Fitting a minibinder to a methionine synthase domain

The surface covered by this binder is a patchwork of loops, helical segments and short strands, with prolines, glycines and alanines scattered among charged side chains. It belongs to an actinomycete protein annotated as containing a cobalamin-independent methionine synthase (MetE) C-terminal/archaeal domain. The binder has 86 residues and combines helices with a four-stranded sheet.

The target sequence: MSEKRRERPWGPAAASGIGSMPGTDAREAARTVLGSLDAPEHLPHLPELPARGPGADMLGRTAGLLAELYVQLEPSGWRIADRPGRDTRRARSWLGEDLDALEEFTQGYGQQDPARAGLKVSVVGPWTLAAGLQRRSGEAMLGDPGACRDLAASLAEGLAAHLAEVRKRVPDARIVLQLDEPSLTSVLTGSVRTASGYRTYPAVDRAVVEGTLRELIGAHDGPVVVHSCAPRVPVALLRRAGAAGISLDLALLTEREEEPVAEALEAGVALFAGVVPTVEPETGALSDPAGSVGGVRSLWRRLGLSPGLLAESVVVTPACGLAGASPAYAREALRRSVRAARSLADNPT

The starting binder: MLEELARRIAEAIREFAKREDLPATINEVPLPDGWHSLTVRIGGSLFIVRIDDDGRVYLVLQHRNTEATEELRERLREIIEEVLRS

Here is the predicted structure of the unmutated complex.
């Protein structure tokens, strides 16, 4: 494993976003993310703007990156196509605009503190892609082991090209890859429904799921974070697959995940703790940023972990992506993440 | 008109959310190419609806964070189809 995979270009006392931002203006999103997370310890990210419509959504955006596979949008969702068409071109065009905006707002990024010049770049992981993309028949690619292998290979190649382009545009950045896997637990438990909705695809063997993830994670020369804001994140599997960080909604964590989380933390895996709400409460008031991380402190105490490791092991994030928030609240959510991260560092107990 | 269709879809989804006692936020996003997008946050899930310039409507899931996300997707699809028939 390369030295770059073990080094954290963030922290201690780090905050980050998840990926999606509200609105359709790539420059405004980049200004907000890079401006809110501008201190060296924080981990800014390439914003995603799903409000632009299908092609900018998580599945379509990543599908536009695939090598030798194309997609078109059907009333039932995203489907594999034989040729690049309007939907593939749109996804690629919007991604190009996002990269243009990223480059604009990262001029000189990392020159003063190269060790802390982290930049998080997100794509959808192979298993959520397999669950969400349809073969020509209308059934998910997940239902065909050969299709799953082809998809994983296509993603690996397309991702490598995408990350190379990011490196060209932001040459001093230390790229942290995020794999979004909100369907991973459903894939493991056999809960992904067929096109009819009356049946589910069989659970995929845990070793196959882990092996596919391990191969993709191992291909990146740098840290990989796996994110899911779905319930029952398979923490132990992600640690074994080589994740450098696990990003989740802390409110959804149950006692079942606590020992796997402790084992991951003790193995040097960072916890990206999603704790800041993704929509403004109707009362208009949020709890004190210190209150936002009370759940992190309680978890640490229950697990018997050293308070001295808290600020370096935990990155504070919103609970999930911010695409459903107002622009004003998205800025506030990132600001609160920053303040909450400082609170953990100042008061680890 | 596409604006009217988007509004009708948004209203139908809001009525559904009320009946089911689900928190929902729906934003209309007009786009330069003469088509519309809706962002639909409902029950903790986020969906994107596209209305094409020819009146076709598409639904995609942006992220999952509830056990009922697949059921919501099917219900939203049914609602959209009903609006299109009327």
């Amino acid at each position: 494993m390369s030295e770059k995979r073990r080094e954290r270009p963030w922290g201690p006392a780090a905050a980050s976003g998840i990926g999606s931002m509200p609105g359709t203006d790539a420059r405004e999103a980049a200004r907000t993310v890079l401006g809110s997370l501008d201190a060296p310890e924080h981990l800014p990210h390439l914003p995603e703007l799903p409000a632009r419509g299908p092609g900018a959504d998580m599945l379509g955006r990543t599908a536009g990156l695939l090598a030798e596979l194309y997609v078109q949008l059907e009333p039932s969702g995203w489907r594999i196509a034989d040729r690049p068409g309007r939907d593939t071109r749109r996804a690629r065009s919007w991604l190009g605009e996002d990269l243009d905006a990223l480059e604009e707002f990262t001029q000189g990024y990392g020159q003063q503190d190269p060790a802390r010049a982290g930049l998080k770049v997100s794509v959808v992981g192979p298993w959520t892609l397999a669950a969400g993309l349809q073969r020509r028949s209308g059934e998910a690619m997940l239902g065909d082991p050969g299709a799953c292998r082809d998809l994983a290979a296509s993603l690996a190649e397309g991702l490598a090209a995408h990350l190379a382009e990011v490196r060209k545009r932001v040459p001093d950045a230390r790229i942290v890859l995020q794999l979004d896997e909100p369907s991973l637990t459903s894939v493991l438990t056999g809960s992904v429904r067929t096109a009819s909705g009356y049946r589910t695809y069989p659970a995929v063997d845990r070793a196959v799921v882990e092996g596919t993830l391990r191969e993709l994670i191992g291909a990146h020369d740098g840290p990989v974070v796996v994110h899911s804001c779905a319930p029952r994140v398979p923490v132990a599997l992600l640690r074994r697959a080589g994740a450098a960080g696990i990003s989740l909604d802390l409110a959804l964590l149950t006692e079942r995940e606590e020992e796997p989380v402790a084992e991951a933390l003790e193995a040097g895996v960072a916890l990206f703790a999603g704790v800041v709400p993704t929509v403004e409460p109707e009362t208009g008031a949020l709890s004190d940023p210190a209150g936002s991380v009370g759940g992190v402190r309680s978890l640490w105490r229950r697990l018997g972990l050293s308070p001295g490791l808290l600020a370096e092991s935990v990155v504070v994030t919103p609970a999930c992506g911010l695409a459903g928030a107002s622009p004003a609240y998205a800025r506030e959510a990132l600001r609160r993440s920053v303040r909450a991260a400082r609170s953990l560092a100042d008061n680890p107990t | 008109m596409l604006e009217e269709l988007a509004r009708r879809i948004a209203e139908a989804i809001r009525e559904f959310a009320k009946r089911e006692d689900l928190p929902a936020t729906i934003n209309e996003v007009p786009l330069p190419d003469g088509w519309h997008s809706l962002t639909v946050r409902i029950g903790g899930s986020l969906f994107i609806v596209r209305i094409d310039d020819d009146g076709r409507v598409y639904l995609v899931l942006q992220h999952r964070n509830t056990e009922a996300t697949e059921e919501l997707r099917e219900r939203l699809r049914e609602i959209i189809e009903e609006v299109l028939r009327s």

All structures and binding effects described here are computed predictions, not laboratory measurements. Each variant carries one or more replacements in the binder and is compared with the template, the best design up to that point.

What does L59F do in the binder's fourth strand? Leu59 only grazes the target's Pro75 and Gly77. The variant is predicted to bind worse. Phenylalanine makes the same marginal contacts, while binder Arg77 loses a hydrogen bond to the backbone of target Ser76. The ring may disturb its surroundings without gaining any grip.

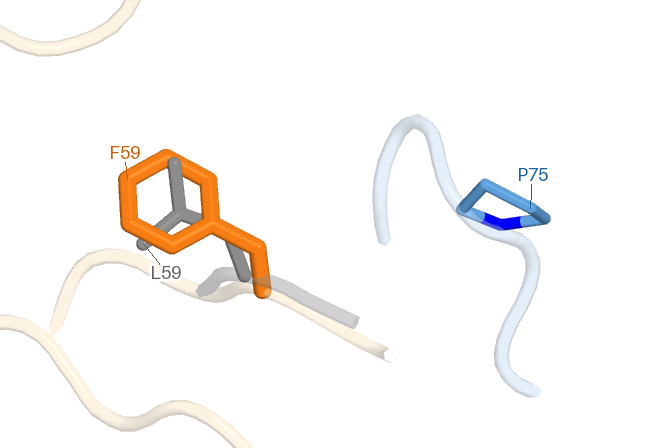
L59F near target Pro75, with the old side chain in gray, the new one in orange and target residues in blue. Dashes in these pictures mark polar contacts in a single prediction; the description keeps to bonds found in a majority of the models.

How do V29T and E74F fare together? Val29, in the first strand, rests on target Ala51, and Glu74, in the second helix, has no lasting target contact. The pair comes out ahead in the prediction and becomes the template. Thr29 hardly reaches the target, but Phe74 lies against its Arg193, Ser196 and Gly197, and binder Glu71 gains a salt bridge to Arg193. An aromatic ring suits the flat surface of a glycine-containing loop, although neither replacement is tested alone.

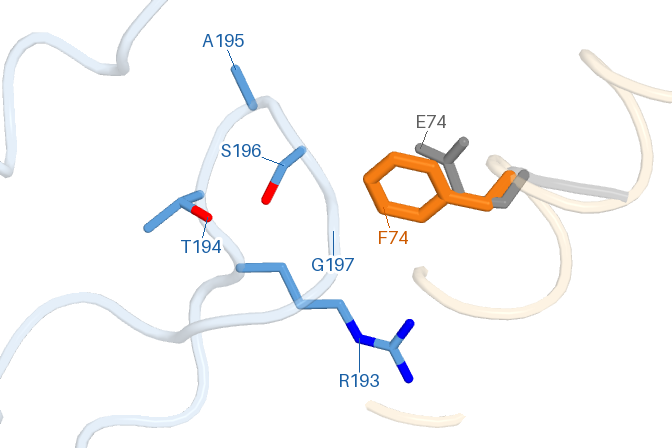
E74F beside the target loop from Arg193 to Gly197.

What happens with V60R? Val60, in the fourth strand, sits against target Pro54 and Asp57. This variant is a far poorer predicted binder. It has no reliable pose, so its contacts cannot be read. Arginine might seem a natural partner for the aspartate, but it is probably too long for the space.

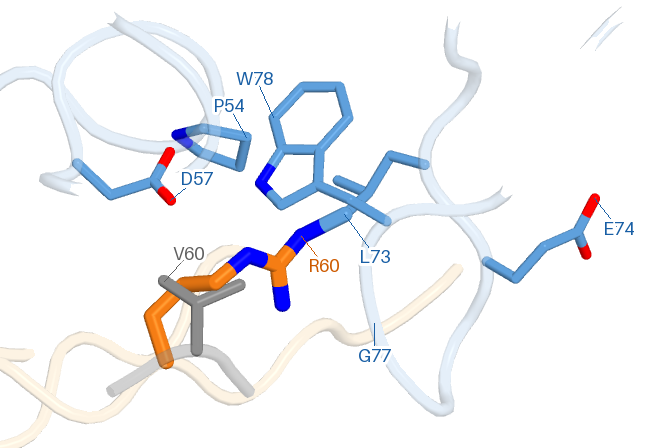
V60R among target Pro54, Asp57, Leu73 and Trp78.

Do E67Q and R77I change anything in the second helix? Glu67 leans on target Ser191, and Arg77 just brushes target Ser76. By the score, the variant is level with the template, which stays. Gln67 has no persistent contact, whereas Ile77 settles against Ser76. The effects may cancel, or both may be small.

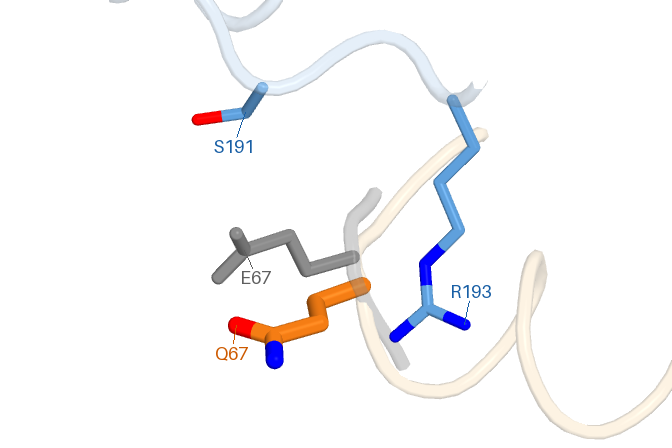
E67Q near target Ser191 and Arg193.

How does V60M compare, with methionine in place of the valine touching target Pro54 and Asp57? It comes out behind in the prediction. Met60 keeps both contacts, but binder Ile48 loses target Gly53 and Pro54, and a backbone hydrogen bond between binder Leu59 and target Pro75 disappears. The longer side chain may prop the sheet away from the target.

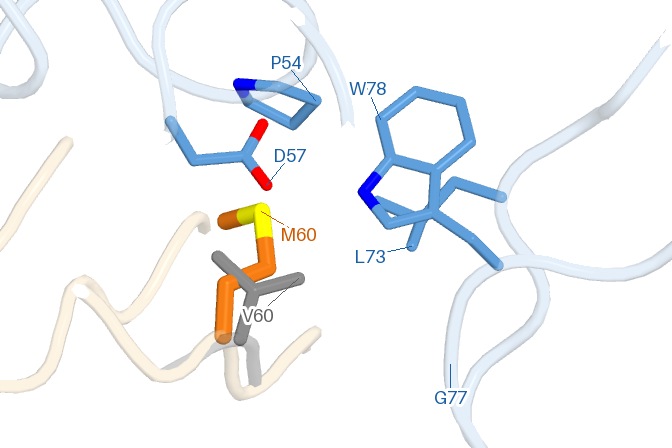
V60M with target Pro54, Asp57, Leu73 and Trp78.

What follows from combining Q62K and R64L? Gln62, in the fourth strand, contacts target Pro50, Asp57 and Met58 and hydrogen-bonds to the Met58 backbone. Arg64, in the next loop, bonds to the backbone of target Cys229 and forms a salt bridge with target Asp249. The variant is far inferior by the score, with no trustworthy pose. Leucine cannot supply those polar interactions and lysine may fit the glutamine's niche badly, but their separate effects are unknown.

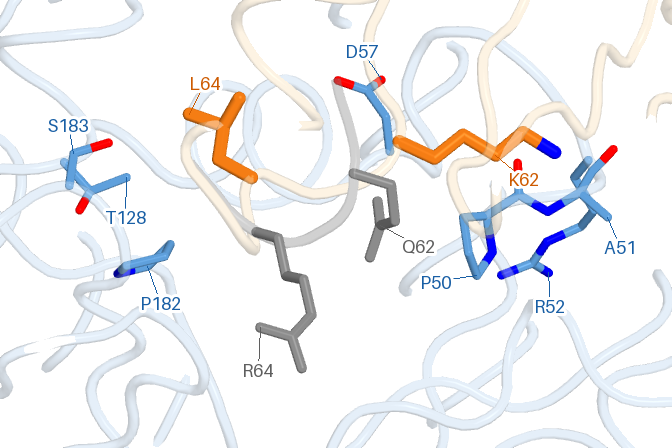
Q62K and R64L with target residues including Pro50, Asp57, Pro182 and Ser183.

Does E70Q matter? Glu70, in the second helix, lies against target Arg193. The variant is predicted to bind better and takes over as the template. Gln70 keeps that contact and adds hydrogen bonds to the backbone of target Ser191 and Arg193. The likely reason is that an amide can donate hydrogen bonds to backbone carbonyls, which a charged carboxylate cannot.

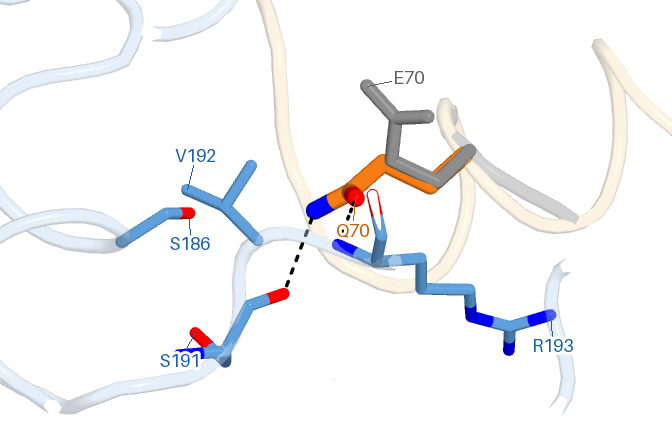
E70Q beside target Ser191, Val192 and Arg193.

What about L31I, in the first strand, where leucine rests on target Arg52? Predicted binding is about the same, and the template is kept. Isoleucine covers the same arginine, so the branching seems to matter little.

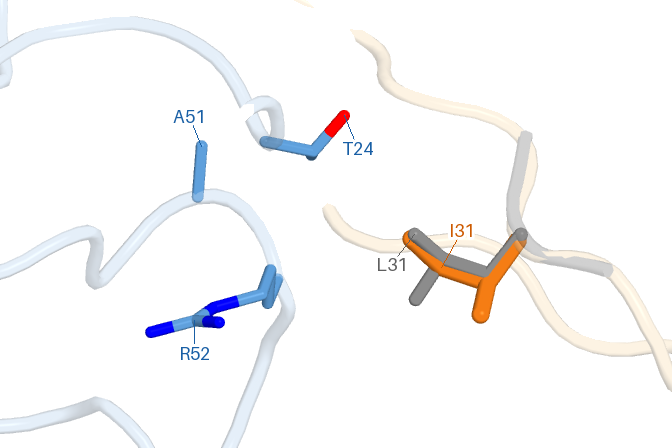
L31I near target Thr24, Ala51 and Arg52.

How does the binder respond to L46S with T66R? Leu46, in the third strand, touches target Ala323, and Thr66, in the loop before the second helix, touches target Pro231. The variant falls far behind in the prediction. Neither new residue holds a contact, and binder Ser37, Arg41 and Ile48 lose their links to target Ala51, Val279 and Pro50. Swapping two nonpolar contacts for polar side chains may unseat the sheet, though either replacement could be responsible.

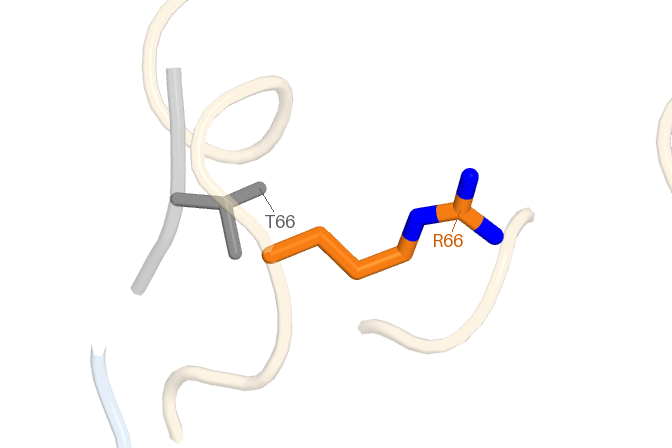
T66R with the old binder laid onto the new pose and no target residue near enough to draw.

What is the effect of R73S? Arg73, in the second helix, hydrogen-bonds to the backbone of target Ser76. The variant is neither a better nor a poorer predicted binder and is set aside. Ser73 makes no stable contact, but binder Arg77 now bonds to that backbone, which may compensate.

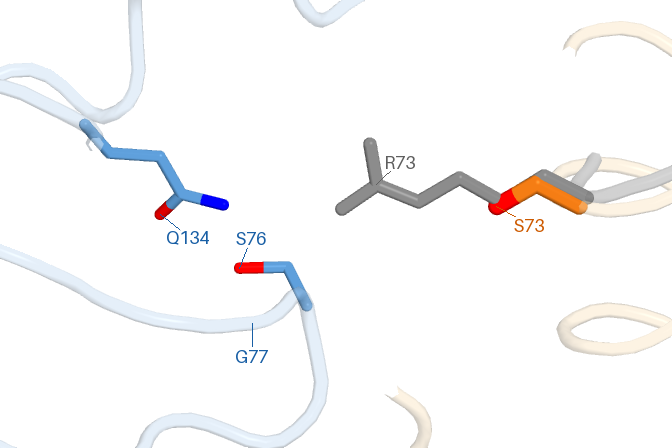
R73S near target Ser76, Gly77 and Gln134.

Does L31F alter things where leucine meets target Arg52? The score hardly moves, so Leu31 stays. Phenylalanine lies on the arginine just as leucine and isoleucine do, suggesting room for several hydrophobic shapes.

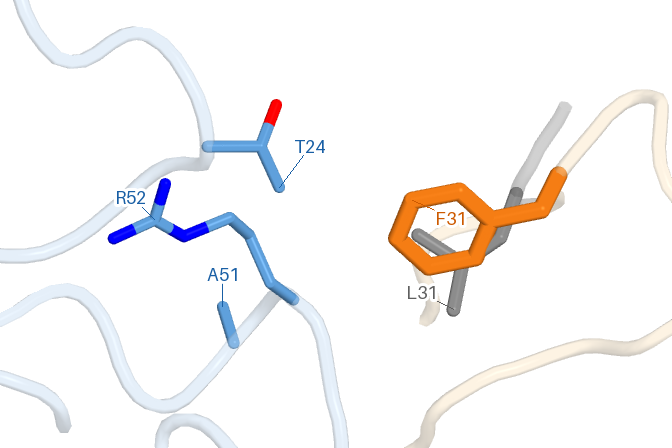
L31F near target Thr24, Ala51 and Arg52.

What comes of V60I, which adds one carbon to the valine against target Pro54 and Asp57? The variant is inferior by the score. Ile60 keeps both partners and also reaches target Leu73, so the contacts alone do not explain the result. Since arginine and methionine also lose to valine, limited space is a reasonable inference.

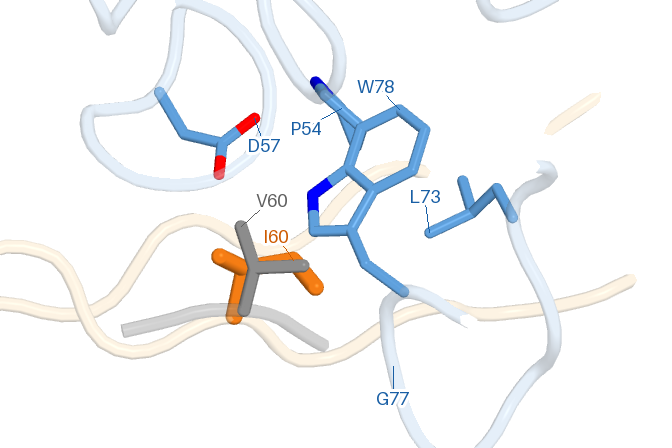
V60I among target Pro54, Asp57, Leu73 and Trp78.

How does R50Y play out in the third strand? Arg50 touches target Pro54 and sits close to the positive charges of target Arg86 and Arg90. The variant is a better predicted binder and is adopted as the template. Tyr50 lies against target Gly53, Pro54 and Asp57 and hydrogen-bonds to the backbone of Pro50 and Gly53, while neighboring binder residues give up some contacts with this stretch. Tyrosine probably helps both by removing repulsion and by pairing a flat ring with a hydroxyl that can reach the backbone.

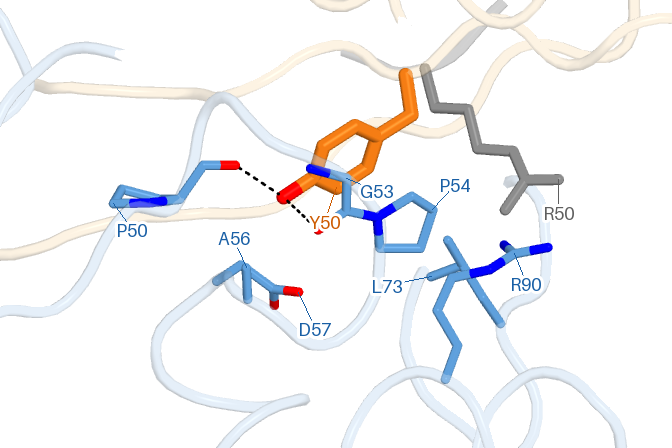
R50Y with target Pro50, Gly53, Pro54, Asp57 and Arg90.

Does T25K register, given that Thr25 in the first strand has no regular target contact? The prediction is essentially unchanged, and the replacement is not kept. Lysine finds no partner either.

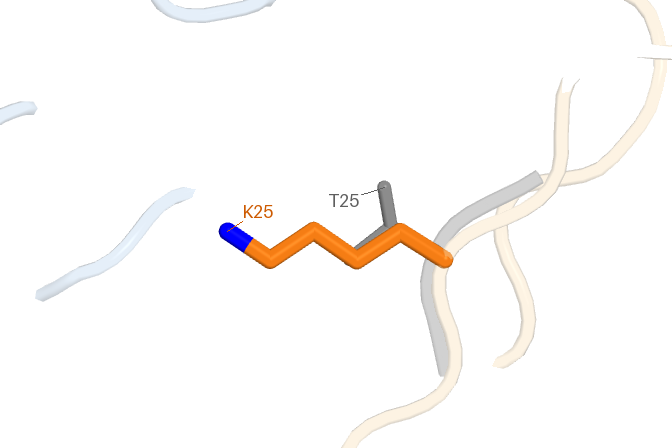
T25K, with no target residue close enough to draw.

What do V57A and N65Q do together? Val57, in the fourth strand, skims target Pro75, while the loop residue Asn65 touches target Pro182 and hydrogen-bonds to target Ser183. The variant roughly ties with the template in the prediction and is not adopted. Ala57 still skims Pro75, and Gln65 keeps Pro182 but loses the bond. Binder His63 trades a hydrogen bond with target Ser20 for one with Asp180, so losses and gains may balance.

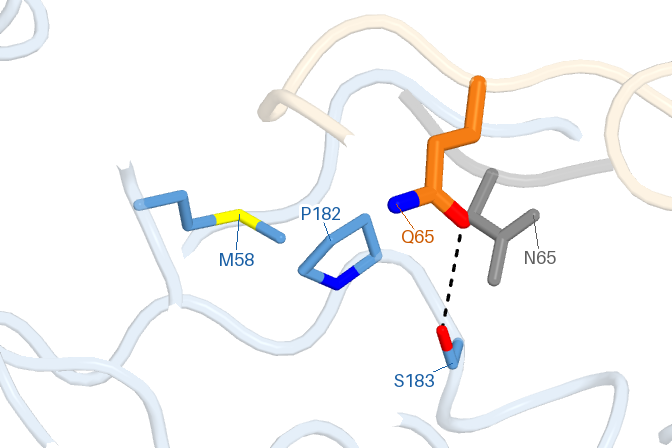
N65Q near target Met58, Pro182 and Ser183.

The best design overall carries V29T, R50Y, E70Q and E74F. It is predicted to bind far better than the starting binder, and its modelled interface is confident.

Its sequence: MLEELARRIAEAIREFAKREDLPATINETPLPDGWHSLTVRIGGSLFIVYIDDDGRVYLVLQHRNTEATQELRFRLREIIEEVLRS

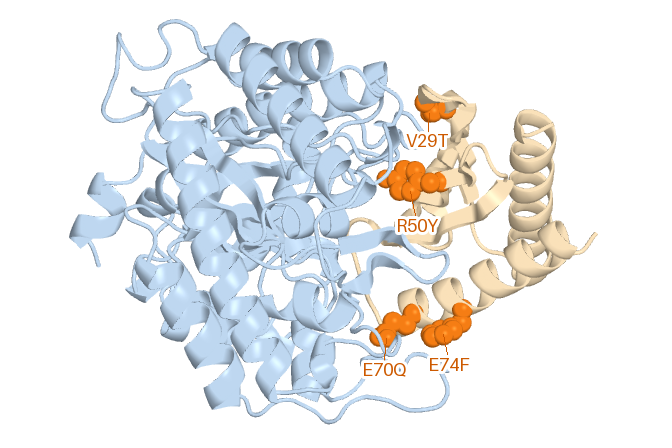
The final complex, with the target in pale blue, the binder in pale orange and the side chains that differ from the start as orange spheres.

Against this target, the predictions favor uncharged side chains that cover flat surfaces and hydrogen-bond to exposed backbone. On the binder's sheet, that means Tyr50 on the target's Pro50 to Asp57 stretch, a compact Val60 beside it, and Gln62 at target Met58. Binder position 31 accepts leucine, isoleucine or phenylalanine. On the second helix, the favored arrangement is an amide at 70, an aromatic ring at 74 and a glutamate at 71, all gathered around target Arg193.

The predictions argue against enlarging binder residue 60, putting phenylalanine at 59, or keeping a positive charge at 50 near the target's arginines. They also favor leaving the binder's Gln62 and Arg64, and its Leu46 and Thr66, in place, although the evidence for these comes only from paired replacements.